# Shaping a minibinder against a DUF4843 protein

The target is a DUF4843 domain-containing protein from an unclassified member of the Bacteroidota, and the sequence used here may be just one domain of it.

Target sequence: MKQLFIYILLLFMTVACKKIDKLTHFYLNYQTRVTIEQTDISGISFDVRSSIIPTNSDSIFTAQHTSADHVNQIILKQVSLFIVNTDSIQPGTIQSIEIYVLGEGSSDKLIAWTYHITNEMYAPFILSTTTDDLIDYLKKPQIQYRIHGELSGDQVFNIILNIETQYFSSATIVSER

The site combines two strand segments, around Q73–Q78 and F125–T129, with neighboring loops that include Y115–E120. A 67-residue minibinder meets it through helix 2, helix 3 and the loop between them.

Starting binder: MSEEYYEEYQEIVDEAENDPDADPEELFKRAQDLWQKHFEDITDIEEILDYQEQHRDLFRLIQEHDQ

In silico complex, binder last:
Amino acid sequence: MKQLFIYILLLFMTVACKKIDKLTHFYLNYQTRVTIEQTDISGISFDVRSSIIPTNSDSIFTAQHTSADHVNQIILKQVSLFIVNTDSIQPGTIQSIEIYVLGEGSSDKLIAWTYHITNEMYAPFILSTTTDDLIDYLKKPQIQYRIHGELSGDQVFNIILNIETQYFSSATIVSER
Amino acid sequence: MSEEYYEEYQEIVDEAENDPDADPEELFKRAQDLWQKHFEDITDIEEILDYQEQHRDLFRLIQEHDQ
Repeated sequence: MKQLFIYILLLFMTVACKKIDKLTHFYLNYQTRVTIEQTDISGISFDVRSSIIPTNSDSIFTAQHTSADHVNQIILKQVSLFIVNTDSIQPGTIQSIEIYVLGEGSSDKLIAWTYHITNEMYAPFILSTTTDDLIDYLKKPQIQYRIHGELSGDQVFNIILNIETQYFSSATIVSER
Repeated sequence: MSEEYYEEYQEIVDEAENDPDADPEELFKRAQDLWQKHFEDITDIEEILDYQEQHRDLFRLIQEHDQ
């Protein structure tokens, strides 16, 4: 009885001492500029695509002592934007913004939005963001954004947006030997 | 999240819900300033997700007041 109890206790302690995998946390940051031209506007709506953005994810994962297969999640921490050409574009010109990330062979995913933009467009404006895991998009070598929005009225000048996206990743460190 | 954050958050909510004369543009500015002050330094995933939900709820509430 006592010896069996001791063996059970020792077995329990060995199970409780299992290794805990080490985690690393790191950012993936991207900046792009998008031009809304008059030919992109239908009524008050516009729909444009960013340039293709290299993620550099594999290099970043390697530098963090991890790999794509050991990334646990990637969330969008922050999206901000501002109008670059403020001399030509007055505050309140843009009424709403929706930002989608484009998937290779999958549907576009809405990741950030606002349906009110403050009258002061000179400082970065922070958007509402999805809480969804974006690992399947960010582990790929390239991403691209689609920006859909509405203007407050007719616009005669191009609109240049600066868009900054910050992703936060949690990954398991791969043993180095 | 700090006590200061929750106090200002609640003040914005109270005005959006209870003051029909509150200026929606000022409420949006206060919400943006609150977010800028407190959000950038957060590095915990669960806390980041909580802030994202609060940002969406606050902006939606202010937008509904603007109606």

Nothing here has been made or tested in a laboratory, so all structures and binding effects are predictions. Each mutant is built on the best design so far, called the template, and compared with it. Replacements are always in the binder.

## Helix 3 along the target's strands

L49→M has a neutral predicted effect on binding. The binder's L49 rests against target I75 and T131, whereas methionine only grazes I75. Binder R56 meanwhile gains a hydrogen bond to the backbone of target T129. The snug fit of leucine appears dispensable, and the template is unchanged.

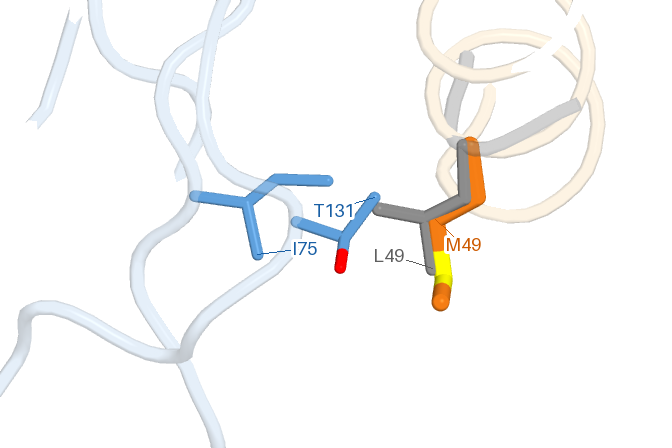
L49→M beside target I75 and T131, with the old side chain in gray, the new one in orange and target residues in blue. In every panel, a dashed line is a polar contact in that particular model; the text goes by what most predictions agree on, which may be fewer bonds.

With F59→M, binding is expected to increase. The helix 3 phenylalanine lies against target F125, while methionine makes only glancing contact with T114, H116, F125 and S128. These contacts do not explain the gain, although a flexible chain may be easier to accommodate here than a rigid ring. This mutant becomes the template.

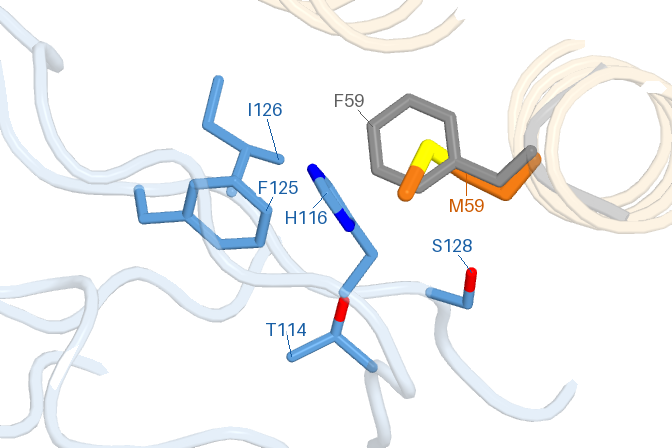
F59→M among target T114, H116, F125, I126 and S128.

For L49→Q, modelled binding strength seems level with the template's. Leucine, which leans on target T131 in this template, gives way to a polar amide that brushes Q73, I75 and T131. Position 49 apparently does not need a hydrophobic side chain, but with nothing gained, leucine stays.

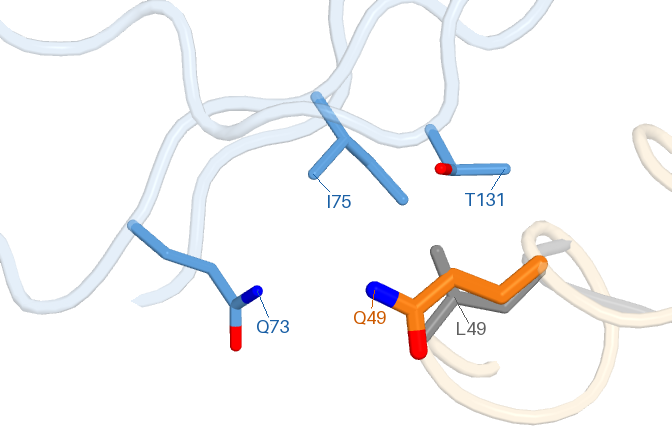
L49→Q near target Q73, I75 and T131.

## The connecting loop and the start of helix 3

I42→D + Q52→Y is predicted to bind far more loosely, and the model cannot place it reliably on the target. In the template, loop residue I42 lies against target K77 and hydrogen-bonds to it through its own backbone. Q52, in helix 3, bonds to target T129 and the backbones of L76 and T130, and also touches T131. Either replacement could disturb these anchors, and this mutant alone cannot separate them. Both are dropped.

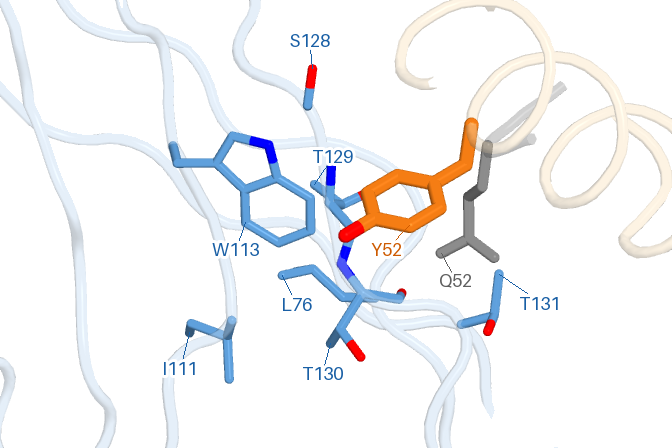
Q52→Y, overlaid on the template's pose, with target L76, I111, W113 and S128–T131.

I48→V is computed to be unfavorable for binding. Isoleucine sits against target K77 and F168, and valine keeps both neighbors while adding I75, so the contacts offer no clear explanation. Valine is one carbon smaller and less suited to helices, which could mean poorer filling of this largely hydrophobic patch or a less stable helix 3. I48 is retained.

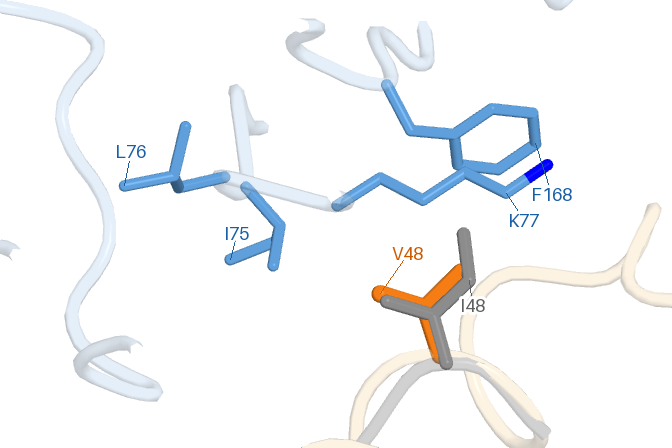
I48→V facing target I75, L76, K77 and F168.

## Helix 2 and helix 3 around target Y115–S128

Once K29→M + Q63→K is introduced, binding is expected to stay level. In helix 2, K29 forms a salt bridge with target E120. Methionine cannot, and settles against T118, to which binder E25 gains a hydrogen bond. In helix 3, lysine lies against target Y115 much as glutamine does. The salt bridge therefore looks replaceable, at least in this combination. Neither replacement is kept.

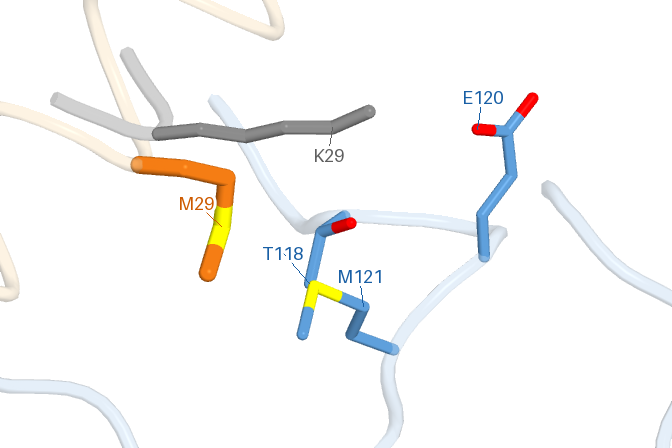
K29→M near target T118, E120 and M121.

For Q32→R + H55→T, predicted binding is far weaker. The binder's Q32, in helix 2, lies on target F125 and I126 and hydrogen-bonds to the I126 backbone. Arginine trades these contacts for a salt bridge with E120. In helix 3, H55 covers target I126–S128 and bonds to S128 and the I126 backbone, while the shorter threonine scarcely reaches L127 and S128.

Binder E25 and Q36 also lose hydrogen bonds, and new contacts from F28, Y51 and R56 do not compensate. Loosening the hold on this strand from two sides is a plausible cause, though neither replacement can be blamed individually. The template stands.

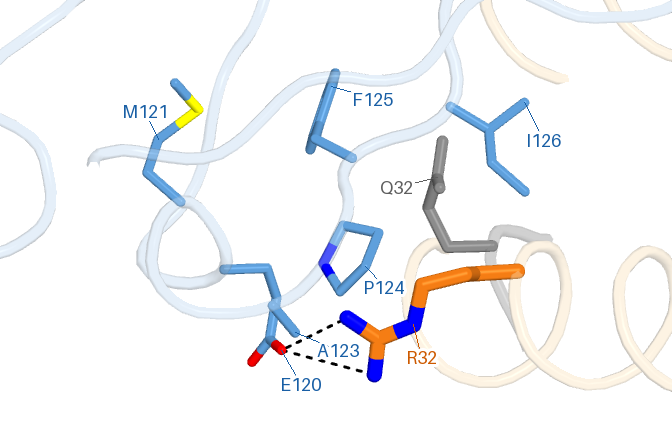
Q32→R with target E120, M121 and A123–I126.

## Helix 3 facing target W113 and S128–T131

Q52→Y on its own is likely to be a far looser binder, with no dependable pose predicted. Tyrosine removes the amide that bonds to target L76, T129 and T130, and puts a large, rigid ring in its place. This replacement is enough to account for the earlier result with I42→D + Q52→Y, leaving the effect of I42→D unknown. It is discarded.

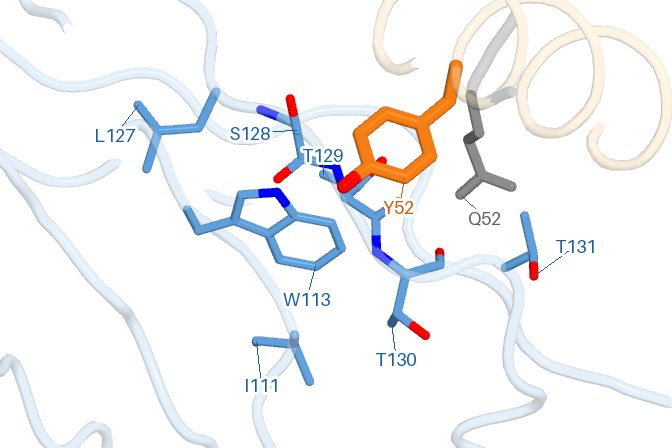
Q52→Y, overlaid on the template's pose, with target I111, W113 and L127–T131.

The modelled effect of Q52→L is neutral. Leucine gives up all of glutamine's hydrogen bonds but still rests on target T131, and binder R56 gains contact with T130. Losing those bonds is thus tolerable, which suggests that tyrosine's problem is its bulk or shape. The template keeps Q52.

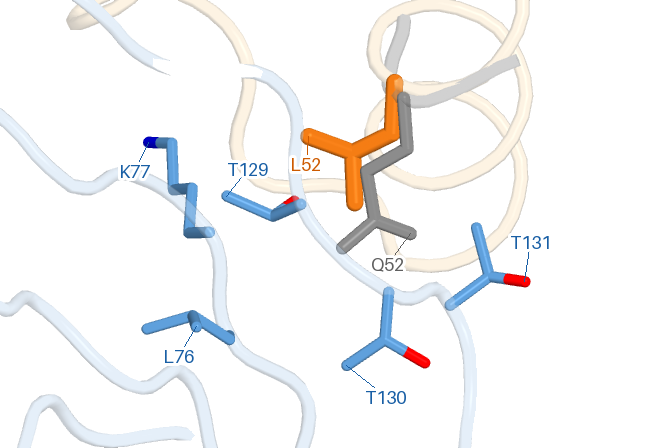
Q52→L beside target L76, K77 and T129–T131.

With R56→D, binding is expected to increase. Arginine simply lies against target W113, whereas aspartate touches and hydrogen-bonds to both W113 and S128. A short carboxylate is a good acceptor for the indole NH of tryptophan and the hydroxyl of serine, which probably explains the gain. Elsewhere, binder W35 picks up target Q78 and I126 and binder E53 reaches T131, while Q52 and H55 shed some contacts. D56 joins the template.

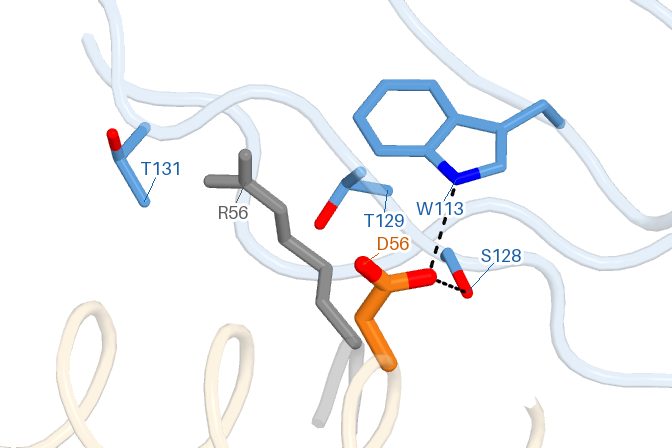
R56→D next to target W113, S128, T129 and T131.

## The target's H116 loop and the I75 patch

For E25→V + L49→K, computed binding strength seems lower. In helix 2, E25 hydrogen-bonds to target H116 and the N119 backbone while lying against T118 and N119. Valine can form neither bond and only skims E120, and the salt bridge from binder K29 disappears too.

Lysine at 49 preserves leucine's contacts with target I75 and T131 and adds a hydrogen bond to Q73, while binder Q63 and D66 move onto H116. Given the earlier tolerance at position 49, E25→V is the likelier cause, although the pair does not prove it. Neither is carried forward.

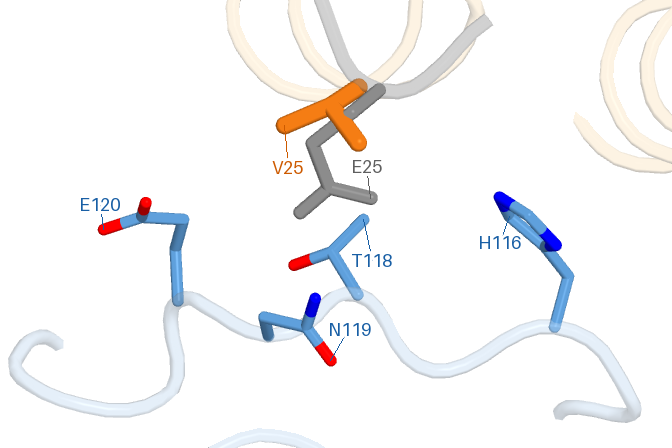
E25→V near target H116, T118, N119 and E120.

## Helix 3 at target I126 and the loop at F168

H55→F is predicted to bind on par with the template. Histidine's hydrogen bond to the backbone of target I126 is lost, but phenylalanine spreads across I126, L127 and S128. Broad contact from a ring can apparently substitute for the polar bond. H55 remains in place.

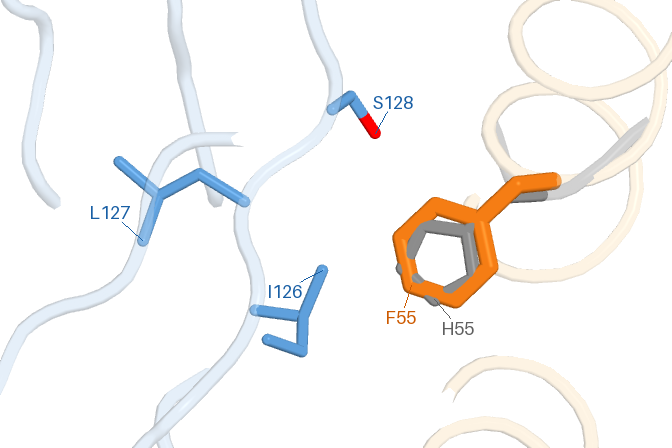
H55→F against target I126, L127 and S128.

T43→D is modelled as neutral for binding. Both threonine and aspartate at this loop position sit at the fringe of the interface, only just reaching target Y27 and F168. The added charge finds no evident partner, and the template does not change.

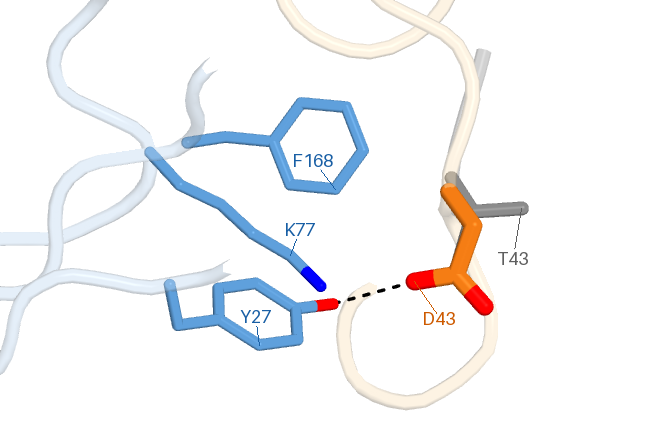
T43→D near target Y27, K77 and F168.

## Helix 2 across the site

Once F39→K + D66→A is introduced, binding is expected to increase. F39, in helix 2, presses against target K77 and Q78, while lysine touches them only lightly, along with P124 and I126. Position 66, at the end of helix 3, has no persistent target contact as either aspartate or alanine.

The notable change lies elsewhere: binder K29, Q32 and D33 all engage target Y122, as W35 and E53 give up their contacts. Helix 2 may be settling differently without the phenylalanine ring, but the benefit cannot be assigned to either replacement alone. Both enter the template.

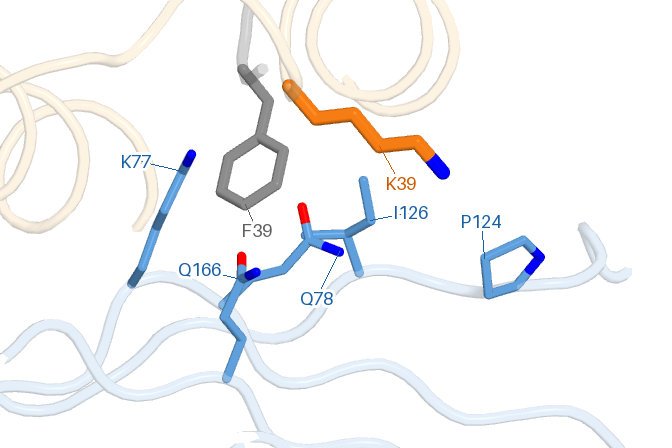
F39→K with target K77, Q78, P124, I126 and Q166.

For F28→Q + Q52→L, predicted binding is far weaker, and no convincing pose emerges. The helix 2 residue F28 normally rests on target H116, and Q52 supplies hydrogen bonds to L76, T129 and T130. Because Q52→L alone is tolerated in an earlier template, suspicion falls on the loss of the F28 ring. The two replacements could also be harmful only in combination, or Q52 may matter more in this template. The pair is dropped.

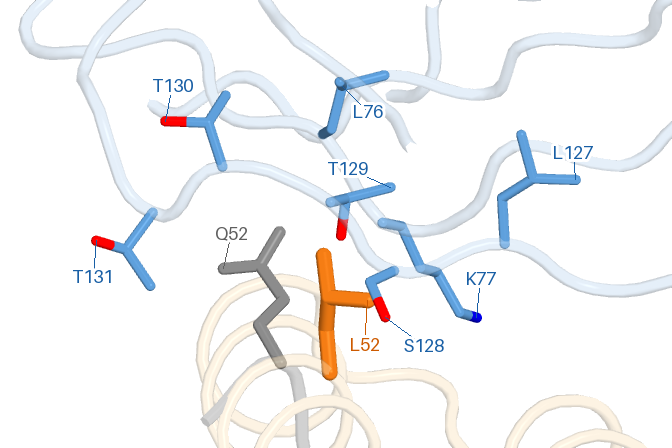
Q52→L, overlaid on the template's pose, with target L76, K77 and L127–T131.

E25→D is computed to be a looser binder than the template. Aspartate keeps the charge but is one methylene shorter, and it makes only faint contact with target H116 and T118, losing the hydrogen bonds to H116 and N119. The binder's contacts with Y122 also vanish, despite new ones from F28 and W35. Reach seems to matter here, since charge alone does not preserve the interactions. E25 stays.

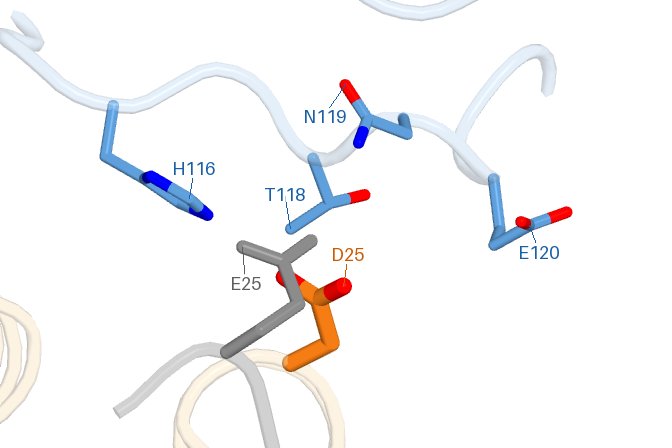
E25→D near target H116, T118, N119 and E120.

## What the target asks of a binder

The best design carries F39→K + R56→D + F59→M + D66→A. It is predicted to bind far better than the starting design, with a confidently modelled interface.

Final binder: MSEEYYEEYQEIVDEAENDPDADPEELFKRAQDLWQKHKEDITDIEEILDYQEQHDDLMRLIQEHAQ

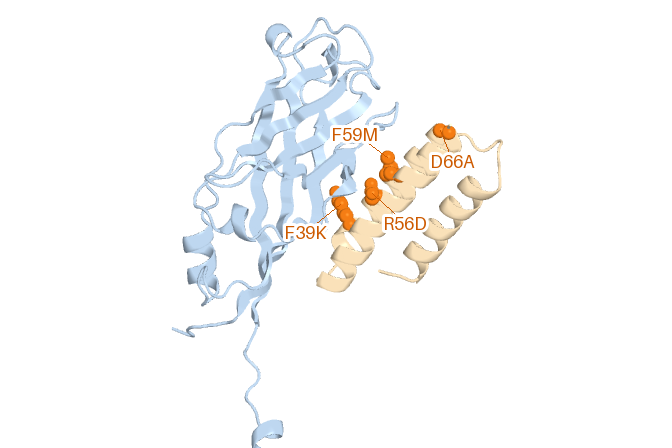
The final complex, with the target in pale blue, the binder in pale orange and side chains that differ from the start as orange spheres.

On helix 2, the predictions favor a long hydrogen-bonding side chain, glutamate, at 25 to reach target H116 and N119. They also support keeping the F28 ring against H116 and Q32 on the I126 strand, though the evidence for both comes from paired replacements. K39 with A66 is favored as a pair, and accompanies new contacts with target Y122.

On helix 3, they favor isoleucine over valine at 48, which joins I45 on the target's I75 and F168 patch. Position 52 takes a medium-sized side chain, either glutamine or leucine, and position 55 takes a ring, either histidine or phenylalanine. A short acceptor, aspartate, suits position 56 beside target W113, and methionine is preferred to phenylalanine at 59. Positions 43 and 49 show some latitude.

The changes to avoid, according to the predictions, are a bulky tyrosine at 52, shorter side chains at 25 or 48, and the combinations Q32→R + H55→T and F28→Q + Q52→L.